User: The target is the 16S rRNA (guanine(966)-N(2))-methyltransferase RsmD from the Bacteroidota/Chlorobiota group, possibly just one domain of it: MRIIAGRFRRKTLRAPQGHLTRPTTDRTRESLFHLVESRMDLEGADVLDLFAGTGALGLEAISRGAAAVTFVELQGPVLAYARENARALGVEEACVFIRGDAVAYLRRYSGPPFDLILADPPYDLPELPQLPEMAFPHLKPHGLFVLEHDKRHKFEGHPHLDTSRRYGRTIVSVFRPQPVKR

The starting design is a 91-residue minibinder: MKKFKSEKEAEKFLKEISKLLKKAQKDPENAEKYFKKARKLLKEYFGDNEEIDHLIEAAEKNPENILRILAAISFLASEQLQELFKKLKKR

Predicted structure:
Amino acid sequence: MRIIAGRFRRKTLRAPQGHLTRPTTDRTRESLFHLVESRMDLEGADVLDLFAGTGALGLEAISRGAAAVTFVELQGPVLAYARENARALGVEEACVFIRGDAVAYLRRYSGPPFDLILADPPYDLPELPQLPEMAFPHLKPHGLFVLEHDKRHKFEGHPHLDTSRRYGRTIVSVFRPQPVKR
Amino acid sequence: MKKFKSEKEAEKFLKEISKLLKKAQKDPENAEKYFKKARKLLKEYFGDNEEIDHLIEAAEKNPENILRILAAISFLASEQLQELFKKLKKR
């Protein structure tokens, strides 16, 4: 798994052993950030990476100019990989690492709002349909919530949906905290 | 390891941590003593906790992160309270 663009383009990210990496992940991440960058400037952005895993999404954001990323990951050993990846890139000081349930974090978050909230949940997460509504109170007025999901969830017609794009079996949906004009 | 017994106790703890970290930010020449006090208070409620240690290290290295770190500490305190409330409900 590699950083695709920006300051750390081509740098390798370490991941836990085995079955966690797939060839199509880099392509989806590239397309996700294309959607983000066509809608906002990442330079100086404050980002939340929910379901962070090894930190691929949040670290890509930093590579593309984000000023800070908060990583939320339930599994301590996995979060340790995200921290080590950030350290290897020399950006650990721009990062905050939180071991915790991402849904609980959204429900209880009481800090400053974010420019960008990224979520790559398990596709069978029961709360997945409610994640956009949980994220909106924590976004700046012009911020984006970006969700990776599959065809089991459809957001067509959602008043806050800006765009939805399919890349193989993965769908990336972009939401705004304000209803989108038709 | 001391656990929060109420929301009021957690709020008092969070106010004290916030006060210490903000003092460290405003007074860089004396920041180490404020971080030392913050570490002691955090250890009282969370014990030896690697995630807490990393949060305070991040605050020491980059004071611009202090609000994000306070939000993280607030979340950890709220998790402790939720465990207490779950135990009371299961009786």

Where does it sit?

Model: Helix 4 of the binder lies across a hydrophobic patch that includes target V96, I98 and Y105. On that helix, R68 forms a salt bridge with target D46, and E79 with target R108. Helix 3 meets target R83, E93 and R99. All structures and outcomes here are computed predictions, not measurements. Each step is compared with the reference, the best design so far.

User: If E51->D were made in the binder, would binding suffer?

Model: No, predicted binding would actually improve. In helix 3, glutamate only rests against target R99, while aspartate also forms a salt bridge with it. The shorter side chain probably places the charge better. This becomes the reference.

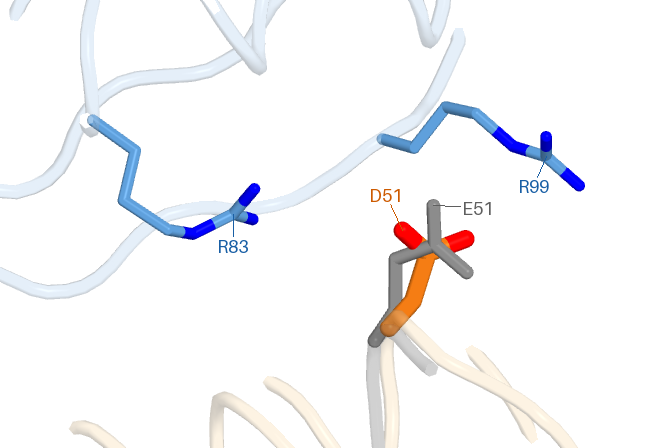
E51->D near target R83 and R99, with the old side chain gray, the new one orange and target residues blue. Throughout, dashed lines are the polar contacts of just the one model drawn; the description keeps to bonds found in a majority of the models.

User: Does K61->R weaken the interaction?

Model: No, the modelled interaction is essentially unaffected. This helix 3 lysine pairs with target E92 and touches E93, whereas arginine just leans on E92. Keeping the positive charge may be enough. K61 stays.

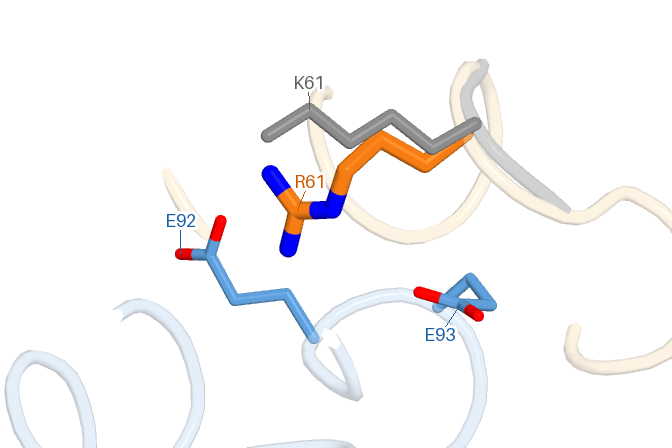
K61->R beside target E92 and E93.

User: Say what L21->N does to the interaction.

Model: Nothing notable; it is predicted to hold. Leucine in helix 1 has no steady partner, while asparagine hydrogen-bonds to the side chain and backbone of target S110. Binder F75 loses contact with target G100, and binder Q82 with target R108, perhaps offsetting that gain. The reference is unchanged.

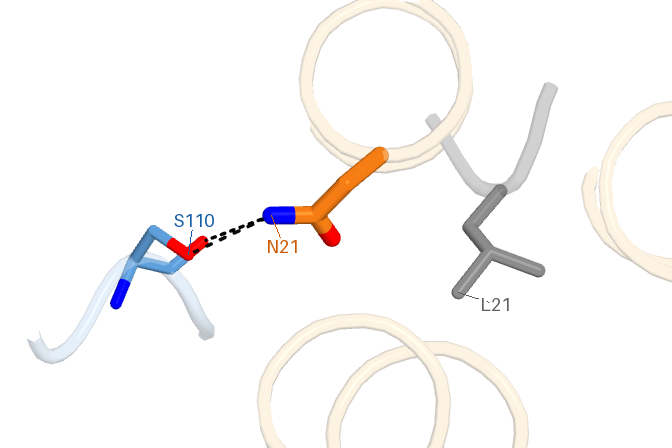
L21->N near target S110, with the old binder laid onto the new pose.

User: If L21->N, F46->Y, S74->T and A77->V were made together, would binding suffer?

Model: No, it is expected to improve. N21 hydrogen-bonds to target S110, but Y46 in helix 2 and T74 and V77 in helix 4 make no lasting target contact. Elsewhere, binder Q25 reaches target G111, and binder Q82 now hydrogen-bonds to target R108, while some other packing is lost. Since L21->N alone is neutral, the others presumably contribute, though none can be singled out. All four enter the reference.

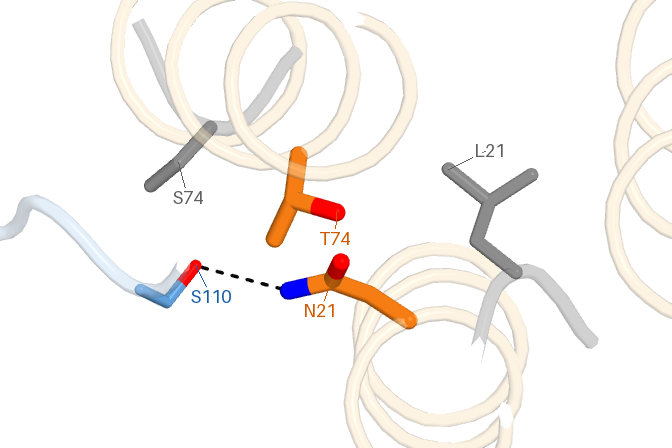
L21->N and S74->T with target S110, the old binder laid onto the new pose.

User: Does Q82->N weaken the interaction?

Model: No, it is about the same in the prediction. The shorter asparagine hardly reaches target R108 and loses glutamine's hydrogen bond, which therefore seems dispensable. Q82 stays.

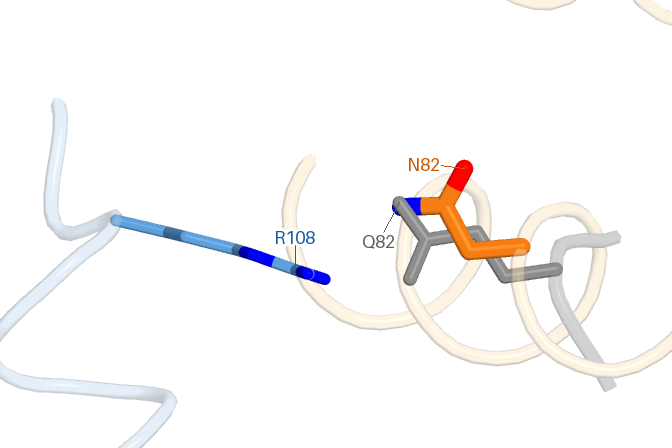
Q82->N beside target R108.

User: Say what R68->A does to the interaction.

Model: It loosens the predicted interaction. Arginine forms a salt bridge with target D46, lies against P112 and F114, and hydrogen-bonds to Y109 and the backbone of P112 and P113. Alanine merely grazes P112. Losing that network likely explains the drop, and R68 is retained.

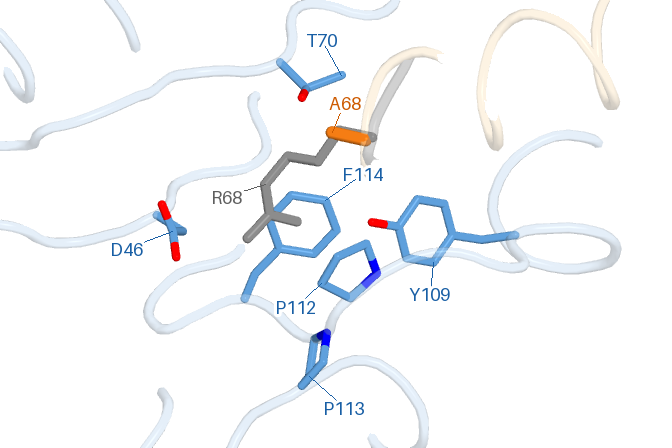
R68->A among target D46, Y109, P112, P113 and F114.

User: If Q25->W were made, would binding suffer?

Model: No, computed binding would hold steady. Glutamine in helix 1 touches target G111, and tryptophan extends to P112 as well. Covering more of this loop apparently adds little, so Q25 remains.

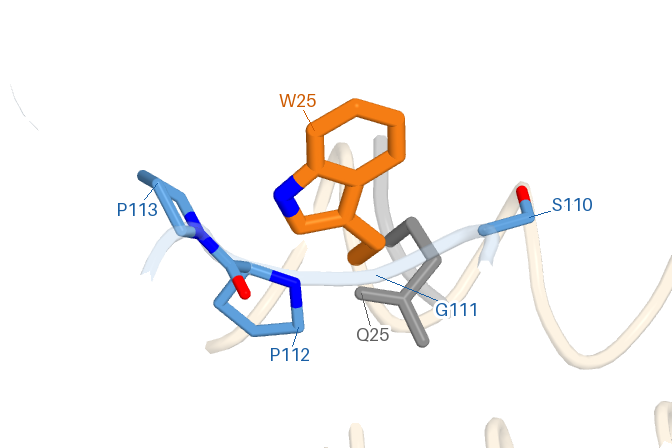
Q25->W by target S110, G111, P112 and P113.

User: Does combining L55->Y, K61->R, R68->E and E79->K weaken the interaction?

Model: Yes, the prediction is far worse. The variant cannot be placed reliably, so its contacts are unknown. In the reference, binder R68 and E79 pair with target D46 and R108, and reversing their charges plausibly creates repulsion. Binder L55 and K61 only brush the target there, but no single substitution can take the blame. None is kept.

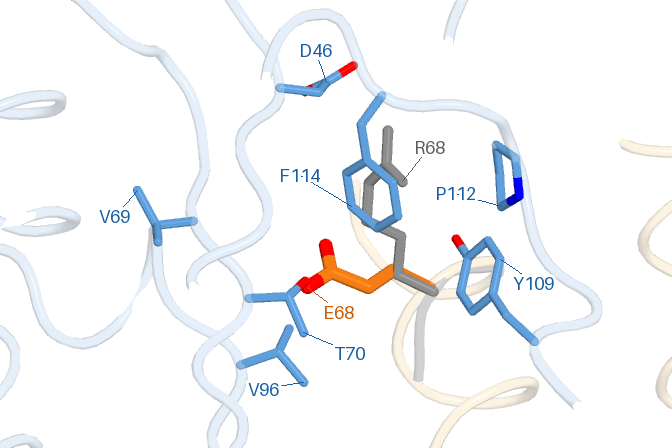
R68->E near target D46, Y109, P112 and F114, with the variant laid onto the earlier design's pose.

User: Say what A71->T does to the interaction.

Model: It loosens the modelled interaction. This helix 4 alanine skims target Y109, S110 and G111, while threonine presses on Y109 and G111. More contact need not help: a branched side chain may crowd the loop, and threonine suits helices less well. A71 stays.

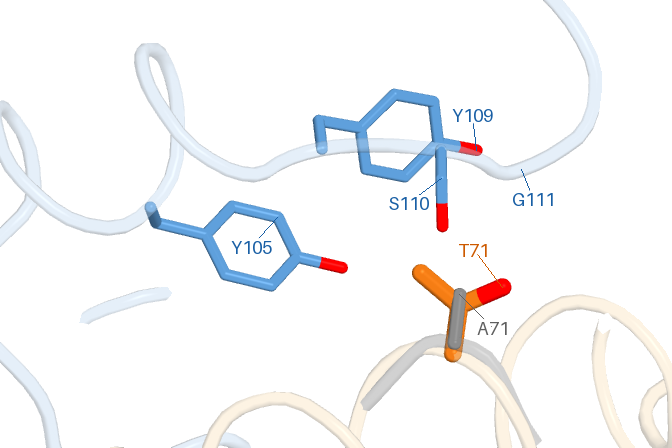
A71->T with target Y105, Y109, S110 and G111.

User: If I69->Q were made, would binding suffer?

Model: Yes, predicted binding would suffer greatly. Both side chains sit against target V96, so the contacts alone don't explain it. Possibly a polar amide is costly to bury against valine. The reference keeps I69.

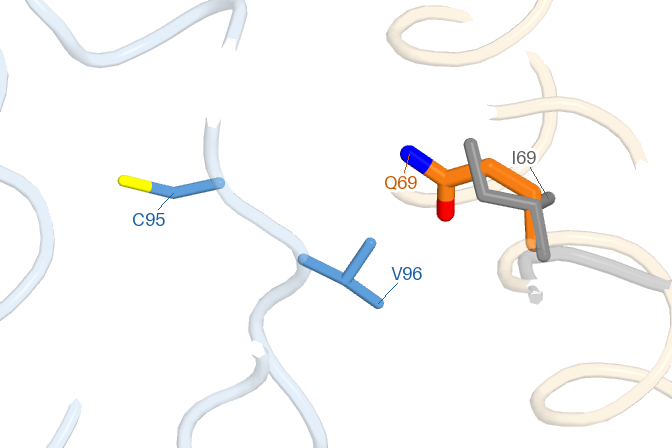
I69->Q beside target C95 and V96.

User: Does L55->A weaken the interaction?

Model: Yes, it weakens the computed interaction. Leucine in helix 3 lightly touches target V96 and F97, and alanine loses even that. Binder D51 also stops packing against target R99, and binder N65 lets go of target E93 and V96. Leucine may brace its surroundings, and it is retained.

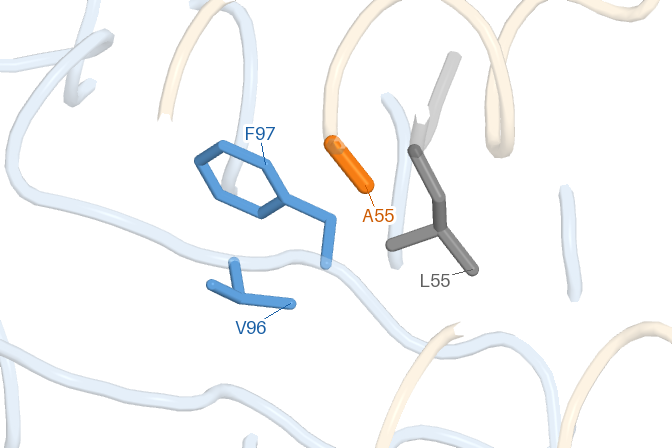
L55->A near target V96 and F97.

User: Say what N65->L does to the interaction.

Model: It tightens the predicted interaction. Asparagine in helix 4 hydrogen-bonds to the backbone of target E93 and touches V96. Leucine gives up that bond and settles against target A94 and V96, which suggests that this spot prefers a hydrophobic partner. Binder N21 also gains a hydrogen bond to the backbone of target S110. This is the new reference.

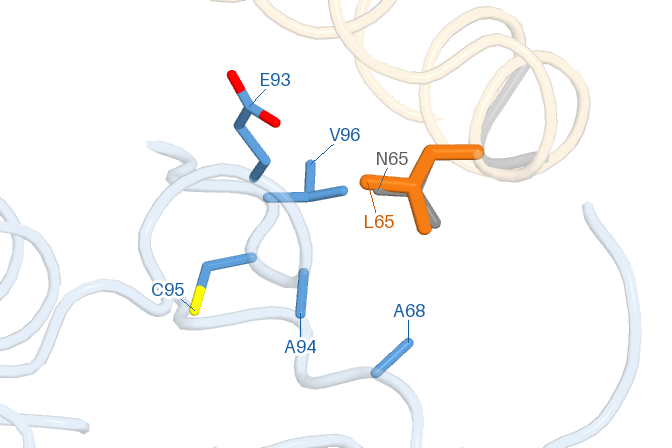
N65->L among target E93, A94, C95 and V96.

User: If Q80->K were made, would binding suffer?

Model: No, it is expected to hold steady. Neither residue at this helix 4 position engages the target, which probably makes the added charge unimportant. Q80 stays.

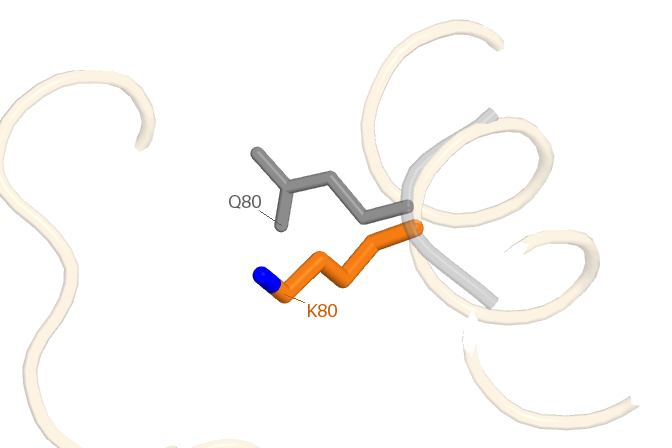
Q80->K, with no target residue close enough to draw.

User: Does the set N21->Q, H54->M, I69->V and Q82->K weaken the interaction?

Model: No, the modelled interaction is essentially unaffected. Q21 preserves the hydrogen bonds to target S110. M54 loses histidine's hydrogen bond to target R83 but lies against both R83 and F97, while binder E57 gains a salt bridge with R83. V69 scarcely reaches target V96, and K82 brings a like charge near target R108. Gains and losses may cancel, or all may be small. The reference stands.

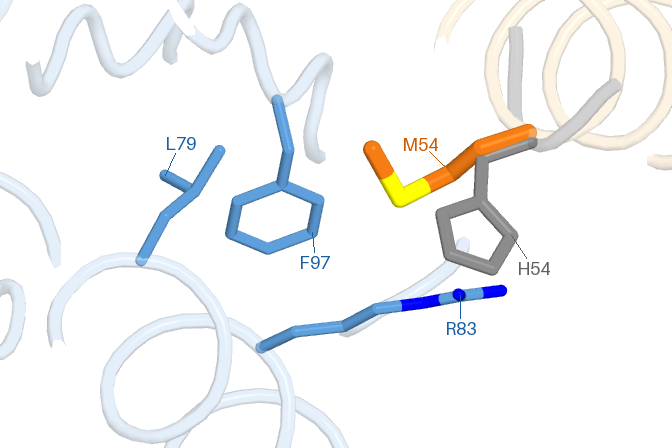
H54->M with target L79, R83 and F97.

User: Say what Q82->K does on its own.

Model: Nothing notable; the predicted interaction holds. The hydrogen bond to target R108 gives way to two positive charges close together. As with asparagine, the position seems tolerant, perhaps because water screens it. The substitution is not carried forward.

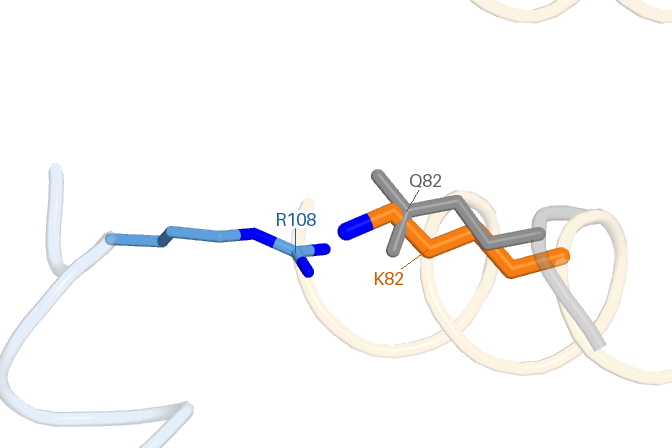
Q82->K beside target R108.

User: If K61->D were made, would binding suffer?

Model: Yes, computed binding would suffer. Lysine rests on target E93, while aspartate finds no stable partner. Binder N62 also loses its hydrogen bond to the E93 backbone, and binder L65 its contact with target V96. Since arginine is tolerated, the acidic target surface probably repels the negative charge. K61 stays.

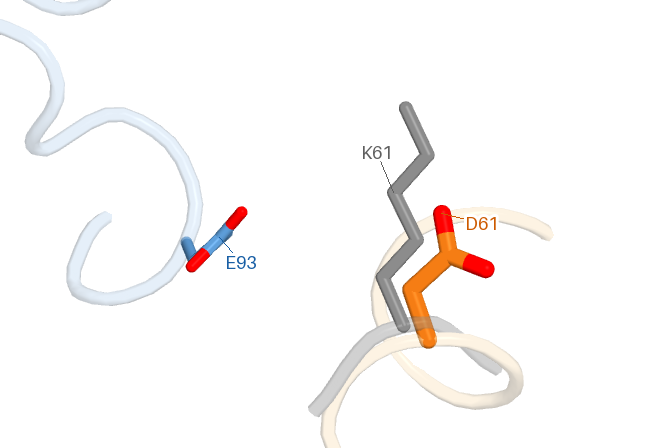
K61->D near target E93.

User: Does I69->V alone weaken the interaction?

Model: No, it is essentially unchanged in the prediction. Valine makes only glancing contact with target V96, where isoleucine packs, and binder L65 slips off target A94. Set beside the glutamine result, this suggests that hydrophobic character matters more than exact size. I69 remains.

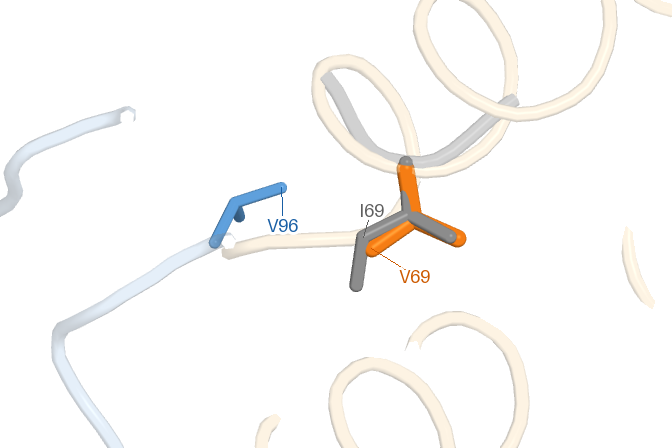
I69->V beside target V96.

User: Which design is best overall?

Model: The one carrying L21->N, F46->Y, E51->D, N65->L, S74->T and A77->V. It is predicted to bind far better than the start, with a confidently modelled interface: MKKFKSEKEAEKFLKEISKLNKKAQKDPENAEKYFKKARKLLKEYYGDNEDIDHLIEAAEKNPELILRILAAITFLVSEQLQELFKKLKKR

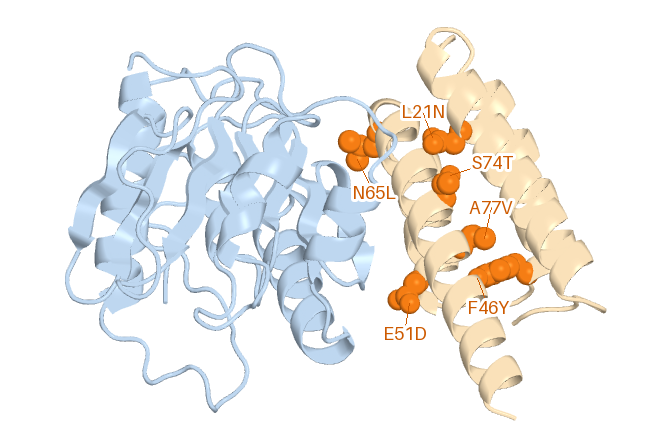
The final complex, with the target pale blue, the binder pale orange and side chains that differ from the start as orange spheres.

User: What does this target want from a binder?

Model: The predictions favor a hydrophobic face on helix 4: leucine at 65 against target A94 and V96, and isoleucine or valine at 69, apparently supported by leucine at 55 in helix 3. Binder A72, F75 and L76 cover target I98, though no step tests them.

Around that face, they favor arginine at 68 for target D46 and the P112 loop, aspartate at 51 for target R99, and lysine or arginine at 61 near target E92 and E93. Binder E79 pairs with target R108 but is never changed alone. An amide at binder position 21 reaches target S110 without a clear gain by itself, and positions 25, 80 and 82 tolerate the substitutions tried.

The predictions argue against trimming binder L55 or R68 to alanine, placing glutamine at 69 or aspartate at 61, and enlarging A71 to threonine. Reversing the charges at 68 and 79 also looks unfavorable, although that evidence comes only from a combined step.